# Mutations in a nanobody designed against an ABM domain-containing protein

The target was an ABM domain-containing protein.

Target sequence: MYASTFIFAKKQFDDEFHRLDQAIIKIARNIKGYVGEESWENPETGLISNVYYWESLEALHELMQHPTHKQAKASQNLWLNGYRVIISEIIHTYGDDQFPHPIATQHTPPTTGNTSTGAD

Starting nanobody sequence: EVQLVESGGGLVQPGGSLTLSCAASGFTFSDYIMAWYRQAPGKKRELVAGITSSGSTGYADSVKGRFTISRDNAKNSVYLQMNSLRAEDTAVYYCAAWRLVVDDDVEIFLYWGQGTLVTVSS

Backbone model:
């Protein structure tokens, strides 16, 4: 499982930036192998981190090759004062499940039910 | 039929100025992001300057303070004022127009001009 983390500094956000952001999210959600997304903001720096989760690098590359994503990358300085992309392989995940998260907590063998319930 | 027609390219000495123009037709100009891209021999096409439908502008770091993009929605035209030209500004310059529509589906409308050559040579 993989994560792509897009960290950026806001220059200005207008209606066209919001449409672009919504377009990227909608495209990502329609790719086979999309797992989920989350967004964070650092209130001290104003930096925003958009994290997307993927079953495979092939799924991530499908987003990166999409014409809308290519145009967004080519035009990023209309709205951004810098960015960084981090692509990570997720070795392990765990938690107490006190809040919802796109990545399911890995547990020892499933209790009962179908194979999907055994993956939490 | 969508058309983007660039003009104003040519040969100029270092330190000189040029104004590029792009006349658009076949779409609702005021709804589109307008941009100038350039491609030098052996290099990838890169954004030079862009202007959103709301008038927000962005520039490549290499041209900030020297180039100015503007649009005239009444004339369906976008302009690039290029000042203090350098040899590294030599490229084919392309006008582009693009718009996103996000509803049940995502659609991108992206149009390119044919390009105009700018040569900066001493």
């Amino acid at each position: 499982m993989y994560a792509s983390t897009f960290i950026f500094a806001k220059k200005q956000f207008d209606d066209e930036f919001h449409r672009l952001d919504q377009a990227i999210i909608k495209i990502a959600r329609n790719i086979k192998g999309y797992v989920g997304e989350e967004s964070w903001e650092n209130p001290e720096t104003g930096l925003i981190s958009n994290v997307y989760y993927w079953e495979s690098l092939e799924a991530l590359h499908e987003l990166m090759q999409h014409p809308t994503h290519k145009q967004a990358k080519a035009s990023q300085n209309l709205w951004l004062n810098g960015y960084r992309v981090i692509i990570s392989e997720i070795i392990h995940t765990y938690g107490d499940d006190q809040f919802p998260h796109p990545i399911a907590t890995q547990h020892t063998p499933p209790t009962t039910g179908n194979t999907s319930t055994g993956a939490d | 039929e969508v058309q983007l027609v660039e003009s104003g390219g040519g040969l100029v000495q270092p330190g000189g100025s040029l104004t590029l123009s792009c006349a658009a037709s076949g779409f609702t100009f005021s709804d589109y992001i307008m941009a100038w891209y350039r491609q030098a021999p052996g290099k990838k096409r890169e954004l030079v300057a862009g202007i959103t439908s709301s008038g927000s502008t962005g520039y490549a770091d290499s041209v900030k303070g020297r180039f100015t993009i503007s649009r005239d929605n009444a004339k369906n035209s976008v302009y690039l004022q290029m000042n203090s030209l350098r040899a590294e500004d030599t490229a084919v310059y392309y006008c582009a127009a693009w718009r996103l529509v996000v509803d049940d589906d995502v659609e991108i409308f992206l149009y390119w001009g044919q390009g105009t050559l700018v040569t900066v040579s001493s």

All structures and binding effects described here were computed, and none was measured.

## I33N

The I33N mutation in CDR1 was expected to reduce affinity relative to the parent sequence, meaning the best design at that point. Binder Ile33 had rested against target Glu16 and Trp79, whereas the candidate could not be placed reliably on the target. Polar asparagine was probably a poor substitute for a hydrocarbon side chain beside the tryptophan ring.

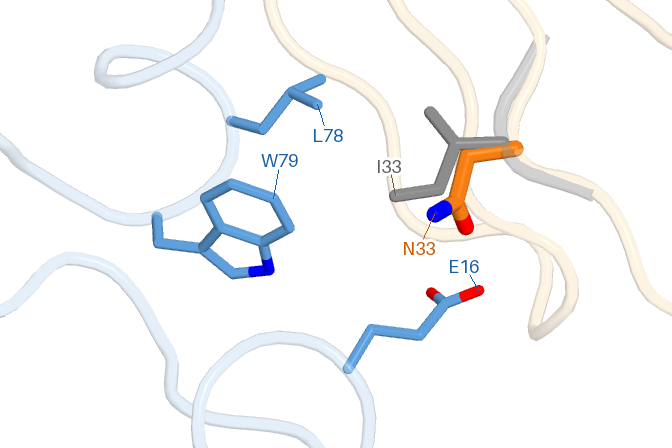
I33N overlaid on the parent pose, with the old side chain in gray, the new one in orange and target Glu16, Leu78 and Trp79 in blue. Each close-up shows one of several predicted models, with close polar atoms joined by dashes; the text follows the consensus of the predictions, so the two can differ.

## G50E

A large reduction in affinity was predicted for G50E in CDR2. Binder Gly50 had only grazed target Leu78, and no dependable complex emerged with glutamate. Because glycine has no side chain, the site may have lacked room for a long, charged one.

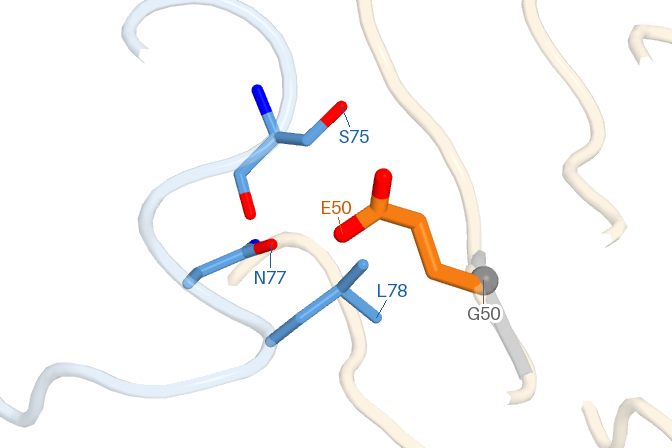
G50E overlaid on the parent pose, near target Ser75, Asn77 and Leu78.

## S56N

The CDR2 mutation S56N was expected to enhance affinity, and this candidate became the parent sequence. Binder Ser56 had been hydrogen-bonded to target Gln12. Asn56 kept that interaction, added hydrogen bonds to the Gln12 backbone and to target Asp14, and packed against both residues. Its amide, both a donor and an acceptor, appeared well matched to this polar loop.

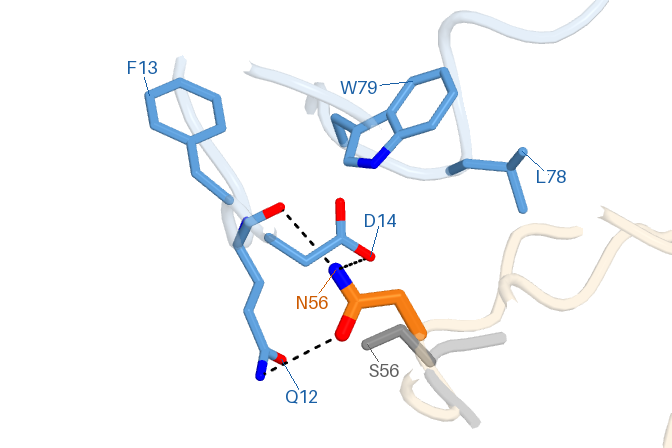
S56N beside target Gln12, Phe13 and Asp14.

## W98L

In CDR3, W98L was predicted to reduce affinity sharply. Binder Trp98 had lain against target Gln71, Ser75 and Trp79, but the leucine candidate had no well-defined binding mode. Hydrophobicity alone seemed insufficient, perhaps because leucine cannot cover as much helical surface as a broad indole ring.

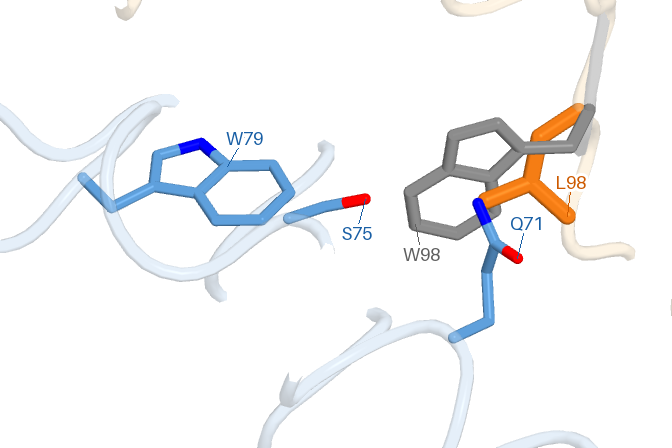
W98L superimposed on the parent pose, with target Gln71, Ser75 and Trp79.

## N56Q

The N56Q candidate was expected to have greatly reduced affinity. Binder Gln56 retained the hydrogen bond to the backbone of target Gln12 but lost the other bonds and the packing that asparagine had made with target Gln12 and Asp14. The extra methylene group probably carried the amide past its partners. Asn56 was kept.

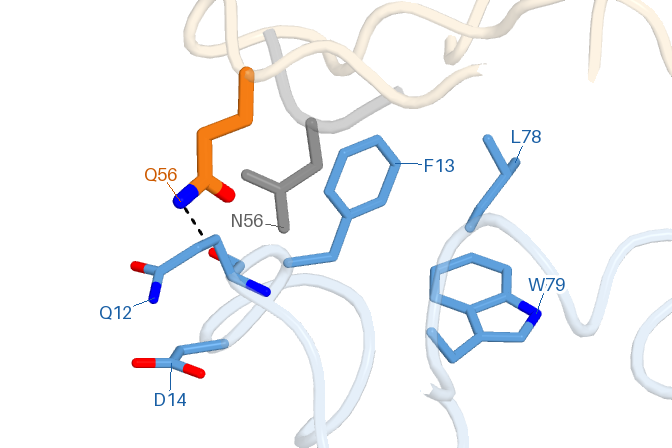
N56Q beside target Gln12, Phe13 and Asp14.

## I33Y

With I33Y, predicted affinity fell steeply. The packing of binder Ile33 against target Glu16 and Trp79 gave way to a model too uncertain to interpret. A tyrosine ring may have been too bulky for the space that isoleucine occupied.

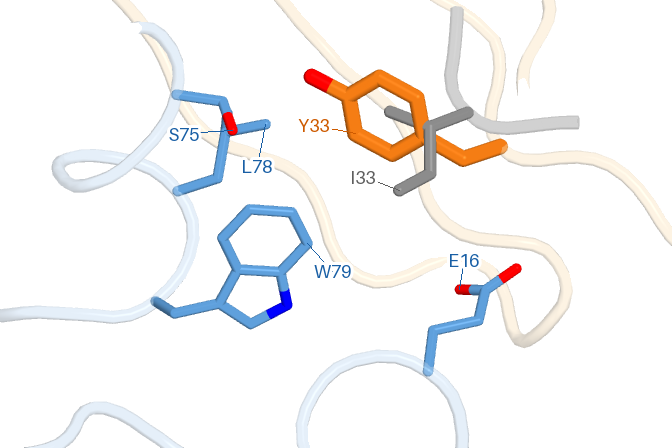
I33Y with target Glu16, Ser75, Leu78 and Trp79.

## I108L

The I108L mutation in CDR3 was predicted to enhance affinity and was carried forward with Asn56. Binder Ile108 had contacted target Gln71, while Leu108 reached target Pro67 as well. The two side chains are isomers, so the benefit probably came from shape: leucine branches farther from the backbone, which may have brought its methyl groups closer to the helix.

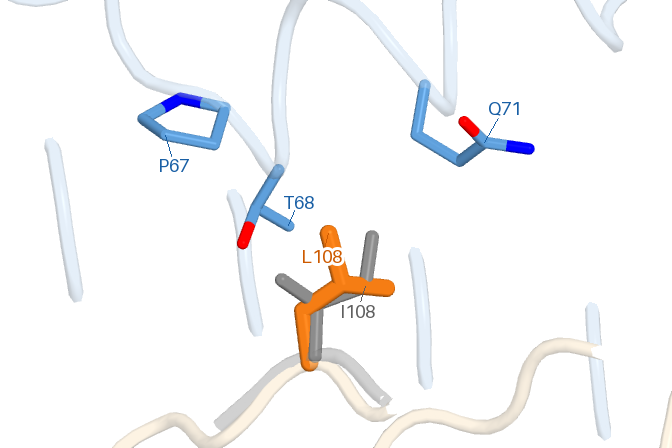
I108L with target Pro67, Thr68 and Gln71.

## I33V/G50T

Together, I33V/G50T were expected to reduce affinity substantially. Binder Val33 lost isoleucine's contact with target Trp79 and only brushed target Glu16, while binder Thr50 packed against target Leu78, which glycine had scarcely reached. Elsewhere, binder Asn56 gained a hydrogen bond to the Leu78 backbone, and binder Leu100 gained contact with target Ala23.

However, binder Thr52 and Ser54 lost their hydrogen bonds to target Asp14, and binder Ser53 lost its backbone bond to target Glu16. This suggested that CDR2 had shifted at a cost the new contacts could not repay, although neither mutation was tested alone.

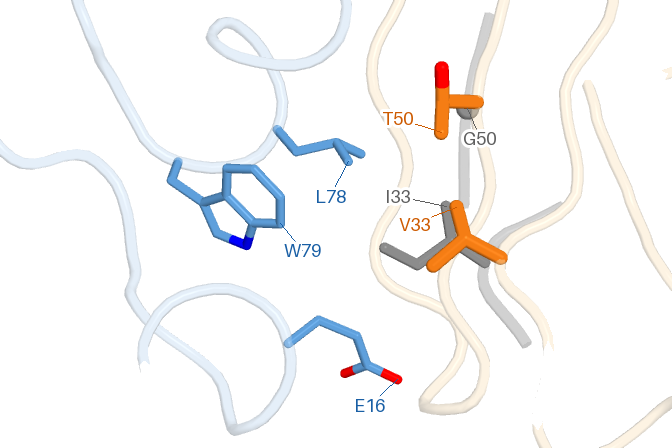
I33V/G50T with target Glu16, Leu78 and Trp79.

## G50Y/V102F

The G50Y/V102F candidate showed a large reduction in computed affinity. In the parent sequence, binder Gly50 had sat at the edge of target Leu78 and binder Val102, in CDR3, against target Ala23. No trustworthy arrangement was found with the two aromatic residues. Crowding at position 50 would fit the glutamate and threonine results, but phenylalanine may also have contributed.

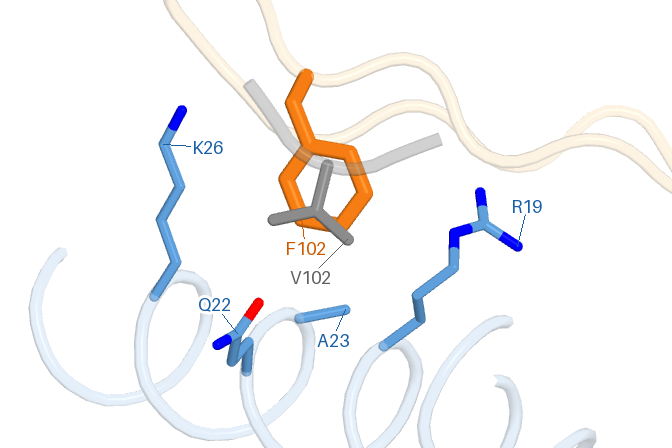
V102F with target Arg19, Gln22, Ala23 and Lys26.

## W98T/V102M

Affinity was expected to drop markedly with W98T/V102M. The mutations replaced the binder side chains that had covered target Gln71, Ser75 and Trp79 and, separately, target Ala23, leaving the nanobody's placement uncertain. Given the W98L result, loss of the indole was a plausible cause, though the effect of methionine could not be separated from it.

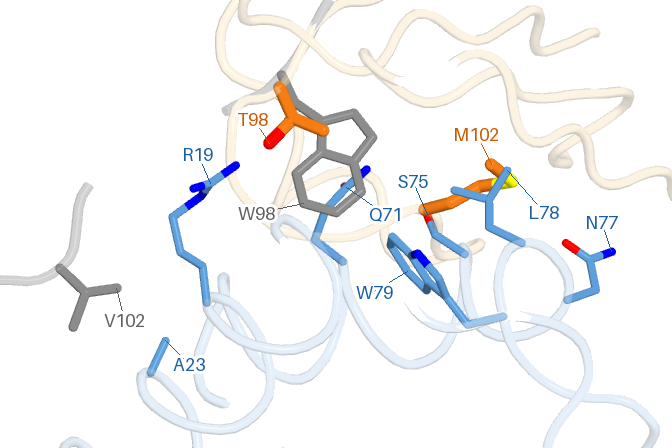
W98T/V102M overlaid on the parent pose, with target Arg19, Ala23, Gln71, Ser75 and Trp79.

## Y59A

The CDR2 mutation Y59A was expected to leave affinity essentially unchanged and was not adopted. Binder Ala59 used its backbone to hydrogen-bond to target Asn77, just as Tyr59 had. Reliance on the main chain probably explained why the ring was dispensable.

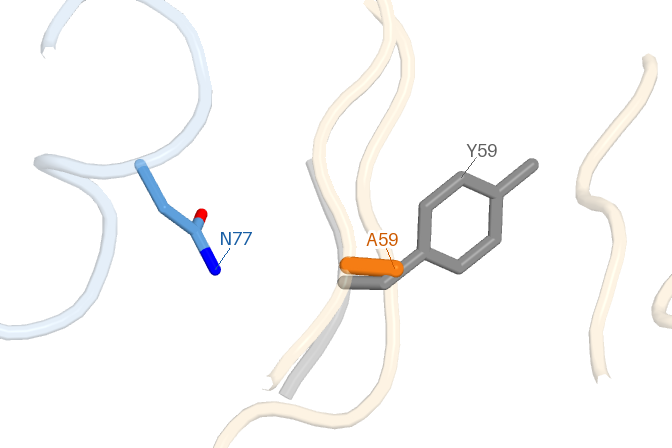
Y59A beside target Asn77.

## S53I/Y59N

Predicted affinity was about the same with S53I/Y59N, so the parent sequence was retained. Binder Ile53 exchanged serine's backbone and side-chain hydrogen bonds to target Glu16 for packing against that residue. Binder Asn59 preserved the backbone bond to target Asn77, and binder Val102 gained contact with target Arg19. The added packing may have offset the lost polar interactions.

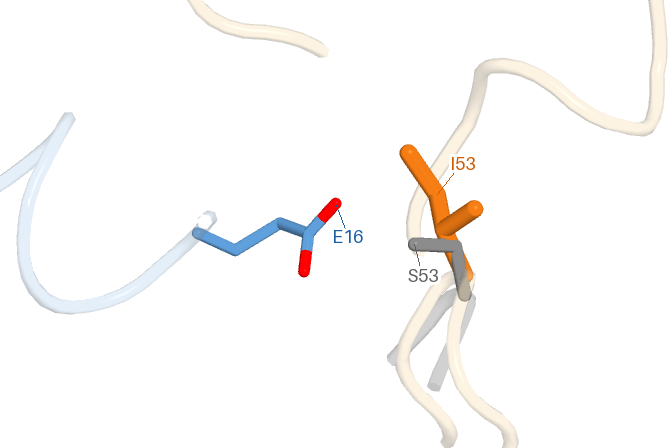
S53I beside target Glu16.

## D31H/V102I

The D31H/V102I pair was expected to reduce affinity. In CDR1, binder Asp31 had made marginal contact with target Glu16, and His31 had no consistent partner. Binder Ile102 extended valine's packing from target Ala23 to target Arg19 and Gln22. These contacts did not explain the decline, which could not be assigned to either mutation.

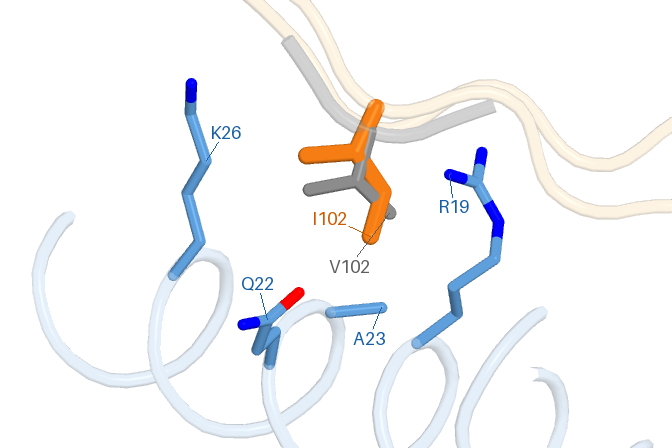
V102I with target Arg19, Gln22, Ala23 and Lys26.

## N56V/D103K

Enhanced affinity was predicted for N56V/D103K, and both mutations joined Leu108 in the parent sequence. Binder Val56 gave up asparagine's hydrogen bonds to target Gln12 and Asp14 but packed against both, and binder Thr52 gained packing against Asp14. In CDR3, binder Lys103 kept the backbone hydrogen bond that aspartate had made to target Lys26. Hydrogen bonding from position 56 thus appeared dispensable, but this candidate alone could not show which mutation supplied the gain.

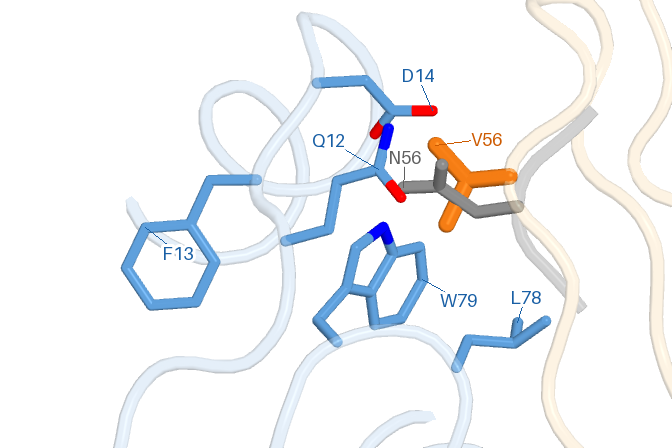
N56V beside target Gln12, Phe13 and Asp14.

## K103D

The reversion K103D was expected to reduce affinity, so Lys103 was kept. The backbone bond from binder position 103 to target Lys26 persisted, while binder Thr52 lost its packing against target Asp14. Because Val56 remained in place, the comparison isolated a predicted benefit of lysine in that background. Local contacts did not account for it, and simple charge pairing with Lys26 would have favored aspartate. Longer-range electrostatics or a small change in orientation may have been involved.

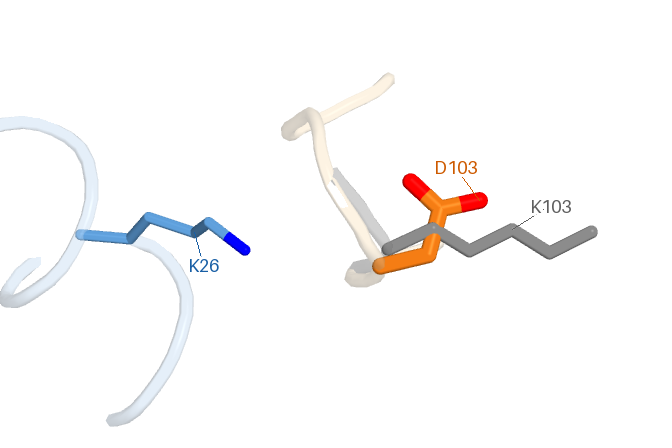
K103D beside target Lys26.

## S56V/D103K/I108L

The best design carried S56V/D103K/I108L relative to the starting nanobody. It was expected to have greatly enhanced affinity, and its interface was modelled with confidence.

Final sequence: EVQLVESGGGLVQPGGSLTLSCAASGFTFSDYIMAWYRQAPGKKRELVAGITSSGVTGYADSVKGRFTISRDNAKNSVYLQMNSLRAEDTAVYYCAAWRLVVKDDVELFLYWGQGTLVTVSS

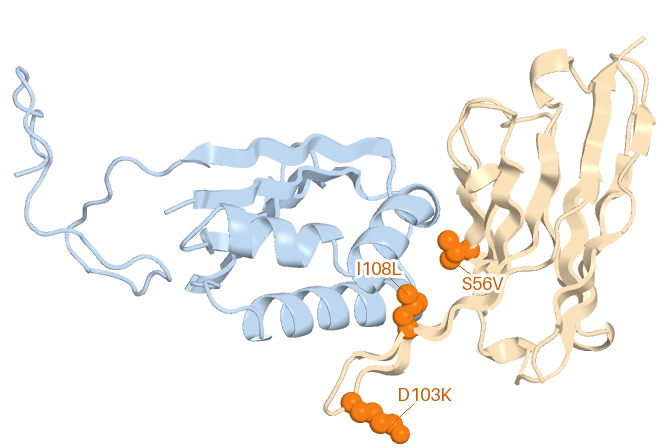
The whole final complex, with the target in pale blue, the binder in pale orange and the S56V/D103K/I108L side chains as orange spheres.

The predictions favored a closely fitted hydrophobic center: isoleucine at binder position 33 against target Glu16 and Trp79, tryptophan at 98 across target Gln71, Ser75 and Trp79, and glycine at 50 beside target Leu78. Around it, binder Thr52, Ser53 and Ser54 offered small hydroxyl side chains to target Asp14 and Glu16, and framework Tyr37 hydrogen-bonded to target Gln71. Binder position 56 suited a compact residue, either asparagine or, alongside Lys103, valine.

Along the target helices, the favored design used aliphatic CDR3 residues. Binder Leu100 met target Leu20 and Thr68, binder Val102 and Val106 lay around target Ala23, and leucine at 108 outperformed isoleucine near target Pro67 and Gln71. Binder positions 57, 59, 103 and 104 bonded through their backbones. Of these, 59 tolerated alanine or asparagine, whereas 103 preferred lysine to aspartate.

The predictions argued against replacing binder Ile33, adding a side chain at 50, shrinking Trp98, placing glutamine at 56 or introducing D31H/V102I. They also gave no support to gaining packing at the expense of the wider hydrogen-bond network between CDR2 and target Asp14 and Glu16.